# Shaping a nanobody against a DUF2019 protein

The starting design is a nanobody set against the largely helical surface of a DUF2019 domain-containing protein from Butyricimonas virosa. All structures and effects on binding described here are computed, and none is measured. Numbering is sequential along each chain, not by an antibody scheme.

Target: MRKIKNVEDALILFESNVDIIHECSKSGNYRKGNRAYDHVETIVKYLLENNAIESLKTFYESSDLYLRLSAAVYLAPLDSENCYKIIKEIMDADEGWASFDAKYTLKEWSKLSDPKVYDRILAK

Starting nanobody: QVKLEESGGGLVQAGGSLRLSCAASERTVISYDMAWFRQAPGAEREFVAVIAPIDGMTYYADSVKGRFTISRDNAKVTVYLQMNNLKREDTAVYFCAVFDGGYGFALGGKFLYWGQGTQVTVSS

In CDR2, Met57 lies across the target's Phe100, Lys103, Tyr104 and Lys107, and Asp55 forms a salt bridge with that last lysine. Nanobody Tyr59 covers target Gly96, Trp97 and Phe100 and hydrogen-bonds to the Trp97 backbone. In CDR3, Lys110 pairs with target Asp38, while Phe111 rests on target Ser25 and Tyr30. Framework residues Phe37, Phe47 and Trp114 meet the target around its Gly28 loop.

Each design changes the nanobody residues of the template, meaning the best design so far.

## CDR3 and the CDR2 face

The first design combines A106D and G108T and is expected to hurt binding. Nanobody Ala106 touches target Leu69 and bonds through its backbone to target Asp101, whereas aspartate holds no steady contact, perhaps because the two acids repel. Thr108 only brushes target Tyr37.

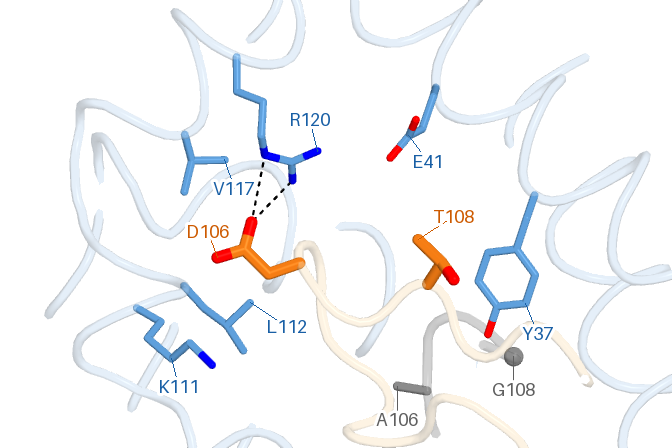
A106D and G108T near target Tyr37, Glu41 and Leu112, with the old binder laid onto the new pose, old side chains gray, new ones orange and target residues blue. Only one of the repeated predictions is pictured each time, with dashes for its possible hydrogen bonds; the text goes by what most predictions agree on, which may be fewer bonds.

M57E, Y59L and F105W together are also expected to hurt. Glu57 makes a salt bridge to target Lys103 but gives up methionine's broad reach, and Leu59 loses the hydrogen bond to target Trp97. In CDR3, Trp105 gains contact with target Phe100 and Asp101, apparently too little to compensate.

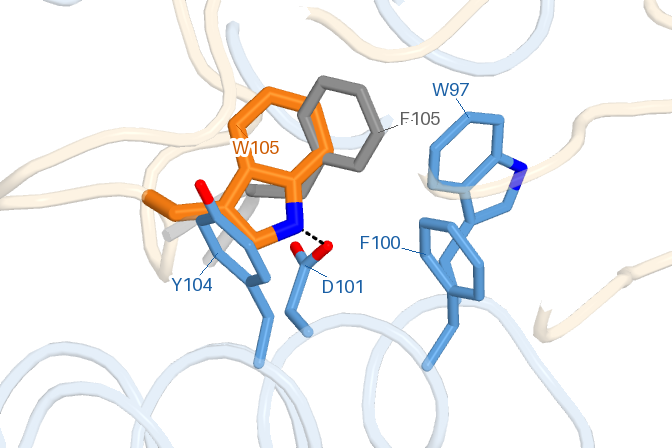
F105W beside target Trp97, Phe100, Asp101 and Tyr104.

With G104P and K110R, little difference is expected. Arginine preserves lysine's salt bridge to target Asp38 and its contacts with target Asn34 and Tyr37, suggesting that either long, positive side chain fits. Pro104, like the glycine it replaces, only grazes the target.

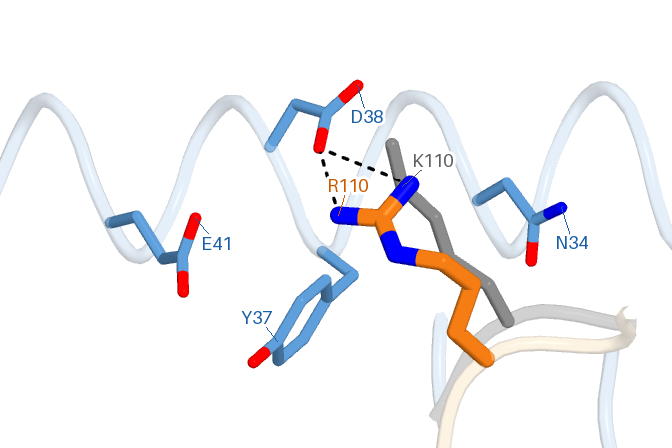
K110R with target Asn34, Tyr37, Asp38 and Glu41.

A design carrying D55G, Y103I and L107D is expected to hurt, and the nanobody shifts position. Gly55 cannot pair with target Lys107, and Asp107 loses leucine's contact with target Ser70. Ile103 moves against target Tyr66 and nanobody Phe105 finds new partners, but the shift makes blame hard to assign.

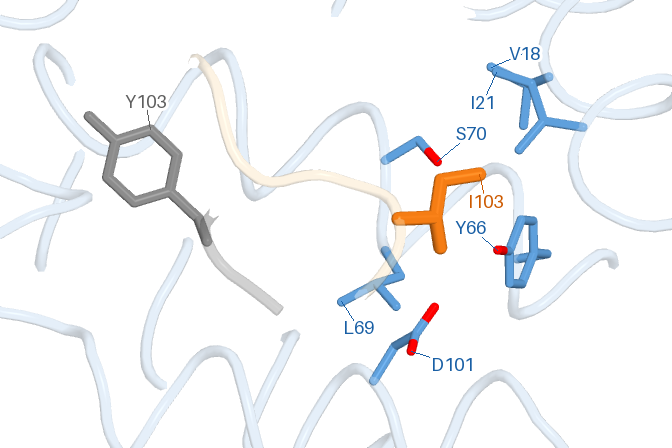
Y103I near target Ile21, Tyr66 and Leu69, with the old binder laid onto the new pose.

Pairing D55I with Y59R is expected to hurt as well. Ile55 still touches target Lys107 but has no charge to pair with it. Arg59 keeps target Gly96 and Phe100 while losing Trp97, a patch that probably suits a flat ring better than a flexible, charged chain.

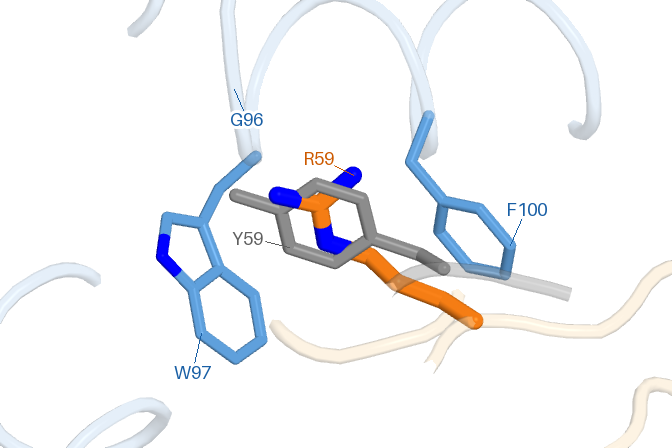
Y59R beside target Gly96, Trp97 and Phe100.

Next come M57Q, T58M and Y103I, which are expected to hurt. Of methionine's target partners, polar Gln57 retains only Lys103, and nanobody Asp55 no longer leans on target Lys107. Met58 has no steady partner. Ile103 settles against target Leu112 and Val117, yet this seems not to offset the thinner CDR2 contact.

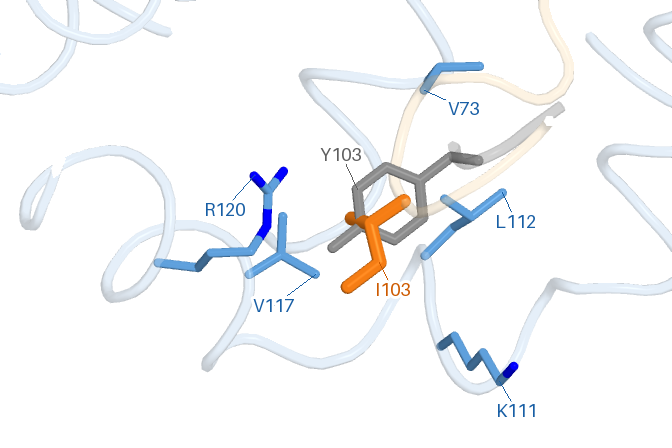
Y103I near target Val73, Leu112 and Val117.

M57V, Y59N and Y103A are expected to hurt severely. No reliable placement of the nanobody emerges, so new contacts cannot be read. Shrinking both Met57 and Tyr59 plausibly removes much of the nanobody's cover over target Phe100.

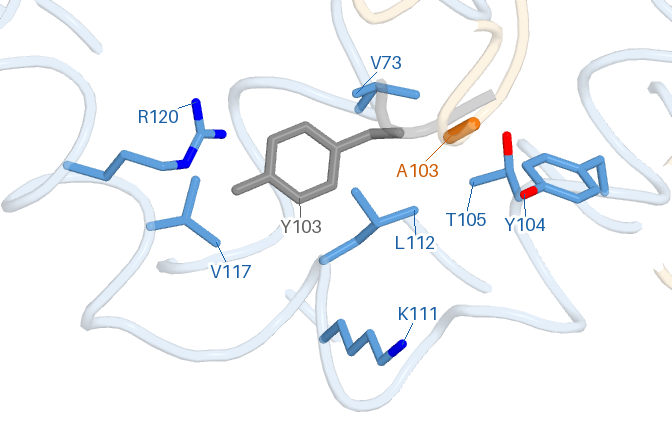
Y103A near target Val73, Tyr104, Thr105 and Leu112.

The combination of Y59S, Y103F and F111L is likewise expected to hurt badly, again leaving the pose uncertain. Serine is much too short to span the target patch that Tyr59 covers, though its share cannot be separated from the CDR3 changes.

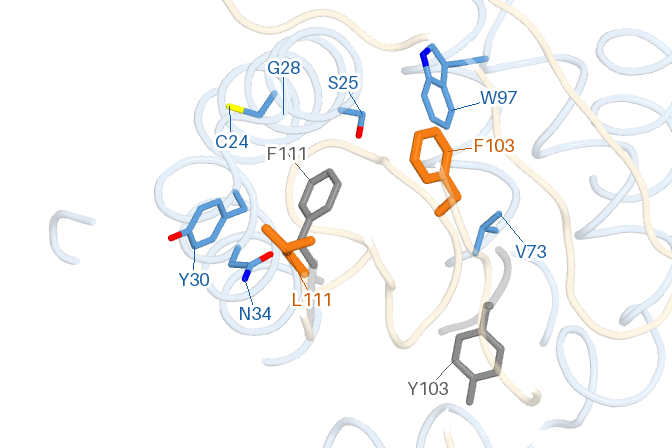
Y103F and F111L laid onto the earlier design's pose, with target Ser25, Tyr30, Asn34 and Val73.

## CDR1 and the neighboring loop positions

D33N with F111I is expected to help. In CDR1, Asp33 has no steady partner, while Asn33 begins to touch target Tyr104. Removing a negative charge may ease the approach to a surface that includes target Asp101. Ile111 gives up target Ser25 but keeps Tyr30 and the backbone bond to Asn34, and nanobody Phe105 gains target Leu69. Neither change can be credited alone, and both enter the template.

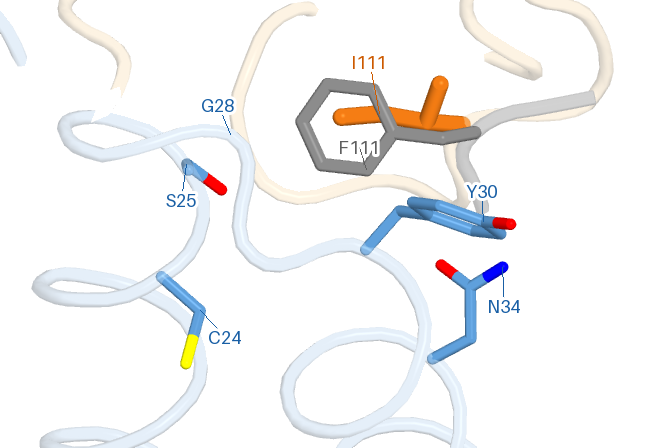
F111I with target Ser25, Gly28, Tyr30 and Asn34.

Adding P53T and G102K is expected to help further. Like their predecessors, Thr53 only skims target Tyr104 and Lys102 only skims target Tyr37, so their own contacts do not explain the result. Elsewhere, nanobody Asn33 sits more firmly against target Tyr104, while nanobody Phe105 loses target Tyr74. This design becomes the template.

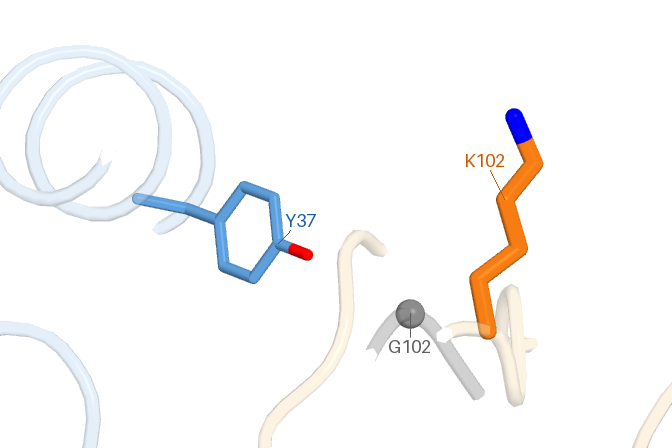
G102K beside target Tyr37.

S31R, D55E and F99K are expected to help too. None of the new side chains has a steady target contact in this model, and even the salt bridge to target Lys107 is absent. The benefit may be indirect, since CDR3 now sets its Tyr103 against target Glu41 and its Phe105 against target Asp101. All three changes are carried forward.

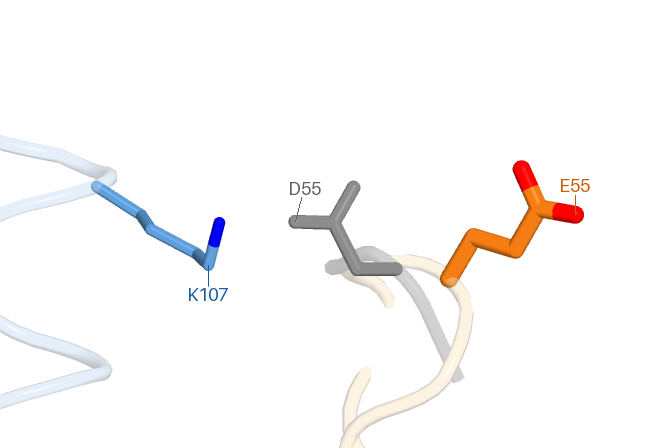
D55E beside target Lys107.

## The surface around target Tyr104

Together, I54F and Y59V are expected to hurt greatly. Phe54 keeps target Tyr104 and Lys107 but loses Glu108. Short Val59 reaches only target Phe100, uncovering Gly96 and Trp97. CDR3 also rearranges, with its Tyr103 leaving target Tyr37 and Glu41.

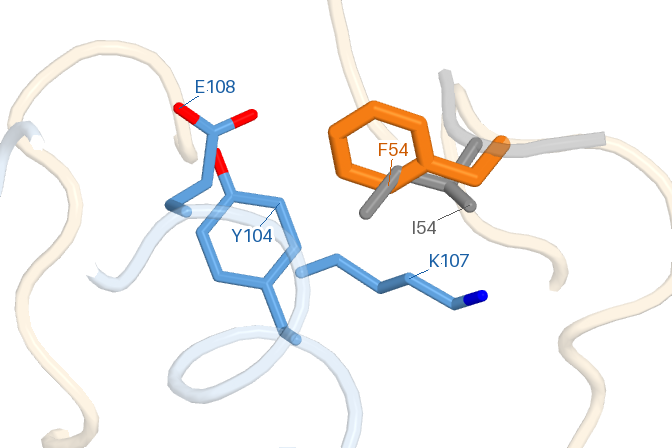
I54F with target Tyr104, Lys107 and Glu108.

A design with N33R, M57F and G109K is expected to hurt heavily. Arg33 and Lys109 both form salt bridges with target Asp101, but Asn33's hydrogen bond to target Tyr104 disappears and Phe57 misses target Lys107. The nanobody shifts, pulling its Ile54 away from target Tyr104 and Lys107. The larger side chains may crowd the interface enough to outweigh their new charge pairs.

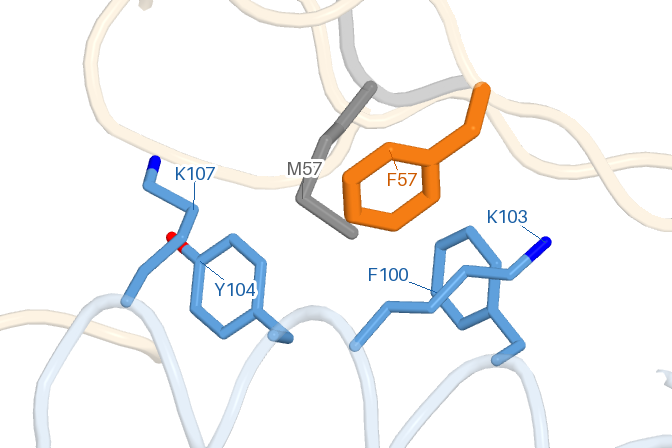
M57F with target Phe100, Lys103, Tyr104 and Lys107.

## CDR3 and the outer edge of CDR2

T58D and G108S are expected to leave binding about the same. Position 58 still just skirts target Phe100. Ser108 keeps glycine's backbone bond to target Asp101 and adds hydrogen bonds to target Tyr66, Trp97 and Asp101, while nanobody Leu107 loses its backbone bond to target Ser25. Extra hydrogen bonds do not guarantee a net gain, and the template stays.

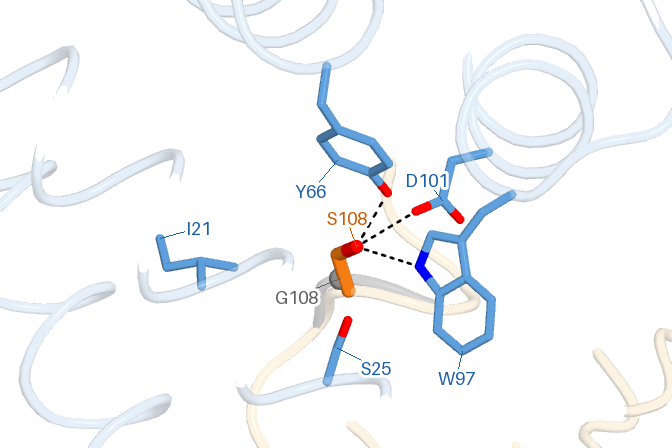
G108S among target Ser25, Tyr66, Trp97 and Asp101.

No real difference is expected from T53I, T58L and Y103F either. Positions 53 and 58 remain peripheral. Phe103 keeps tyrosine's contacts with target Tyr37, Tyr74 and Ile121 and trades Glu41 for Val117, suggesting that the ring does most of the work here.

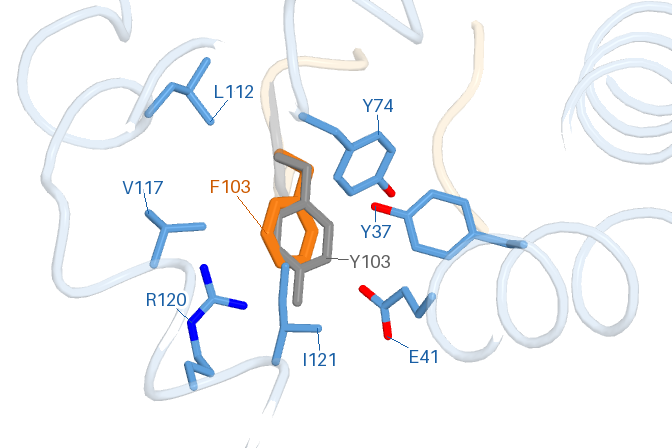
Y103F among target Tyr37, Glu41, Tyr74, Val117 and Ile121.

On its own, G108D is expected to help. Aspartate keeps the backbone bond to target Asp101 and hydrogen-bonds to target His22, Ser25 and Trp97. These bonds appear to outweigh both the nearby negative charge of target Asp101 and the loss of nanobody Leu107's bond to target Ser25. Serine did not reach target His22, so the choice of partners may matter. Asp108 joins the template.

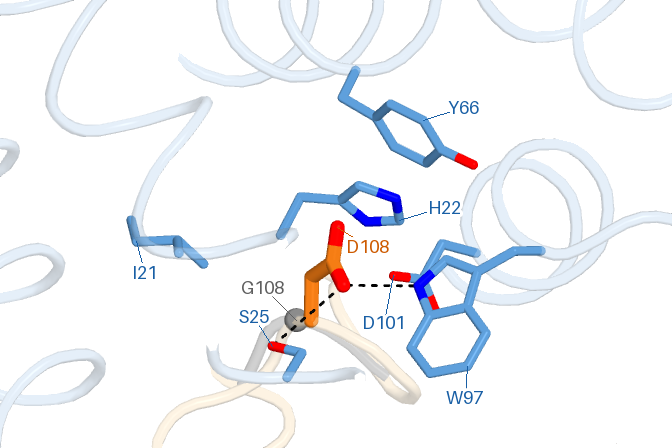
G108D among target His22, Ser25, Trp97 and Asp101.

Y103H with D108G is expected to hurt. His103 retains tyrosine's hydrogen bond to target Glu41 and most of its other contacts. Glycine removes the aspartate's side-chain bonds, and the salt bridge between nanobody Glu55 and target Lys107, present in this template, is lost. The reversal at 108 is the likeliest cause, given that change's effect alone.

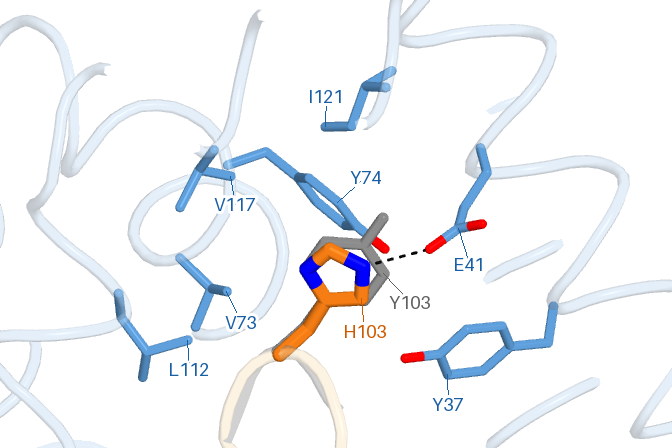
Y103H among target Tyr37, Glu41, Tyr74 and Ile121.

I54E and T58V are expected to have little net effect. Glu54 keeps only target Lys107 of isoleucine's partners, nanobody Glu55 loses its salt bridge to that lysine, and Val58 stays marginal. The contacts do not explain why these losses cost so little, and the template is unchanged.

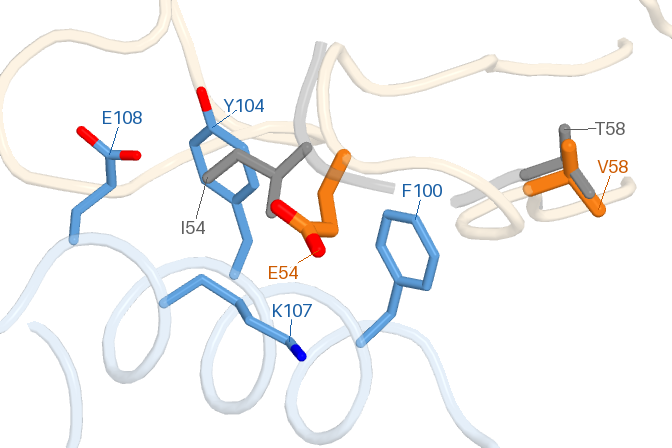
I54E and T58V near target Phe100, Tyr104, Lys107 and Glu108.

## The resulting interface

The best design overall carries S31R, D33N, P53T, D55E, F99K, G102K, G108D and F111I. It has a confidently modelled interface and is predicted to bind far better than the starting nanobody.

Final nanobody: QVKLEESGGGLVQAGGSLRLSCAASERTVIRYNMAWFRQAPGAEREFVAVIATIEGMTYYADSVKGRFTISRDNAKVTVYLQMNNLKREDTAVYFCAVKDGKYGFALDGKILYWGQGTQVTVSS

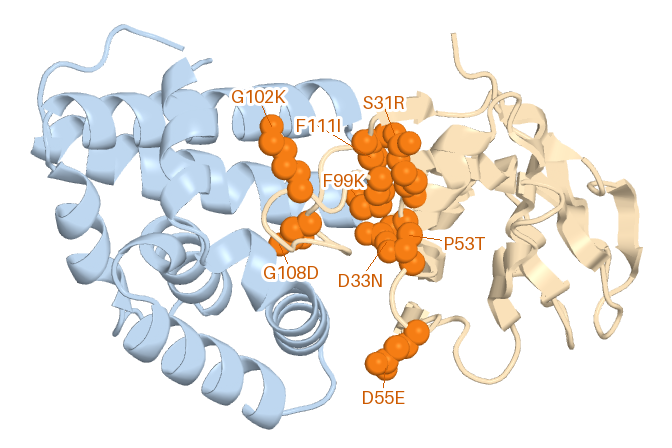
The whole final complex, with the target pale blue, the nanobody pale orange and side chains that differ from the start as orange spheres.

The predictions favor broad CDR2 cover of the target's Trp97, Phe100 and Tyr104, supplied by flexible, nonpolar Met57 and aromatic Tyr59. Every design replacing either is predicted to be worse, although other changes always came along. Beside them, the favored design has a small, neutral hydrogen-bonding residue at 33 for target Tyr104 and an acid at 55 near target Lys107. Positions 53 and 58 appear tolerant.

In CDR3, the predictions favor aspartate at 108, the only change tested alone, facing target His22, Ser25 and Trp97. They also support a tyrosine or phenylalanine ring at 103 between target Tyr37 and Tyr74, a positive side chain at 110 for target Asp38, and a nonpolar one such as isoleucine at 111 against target Tyr30. In the final model, nanobody Lys102 pairs with target Glu41, and nanobody Ala106 and Leu107 bond through their backbones to target Asp101.

The changes to avoid, as far as these combined designs show, are smaller or polar replacements at 57 and 59, acids at 106 or 107, and bulky positive residues at 33 and 109 that gain salt bridges while displacing the rest of the interface.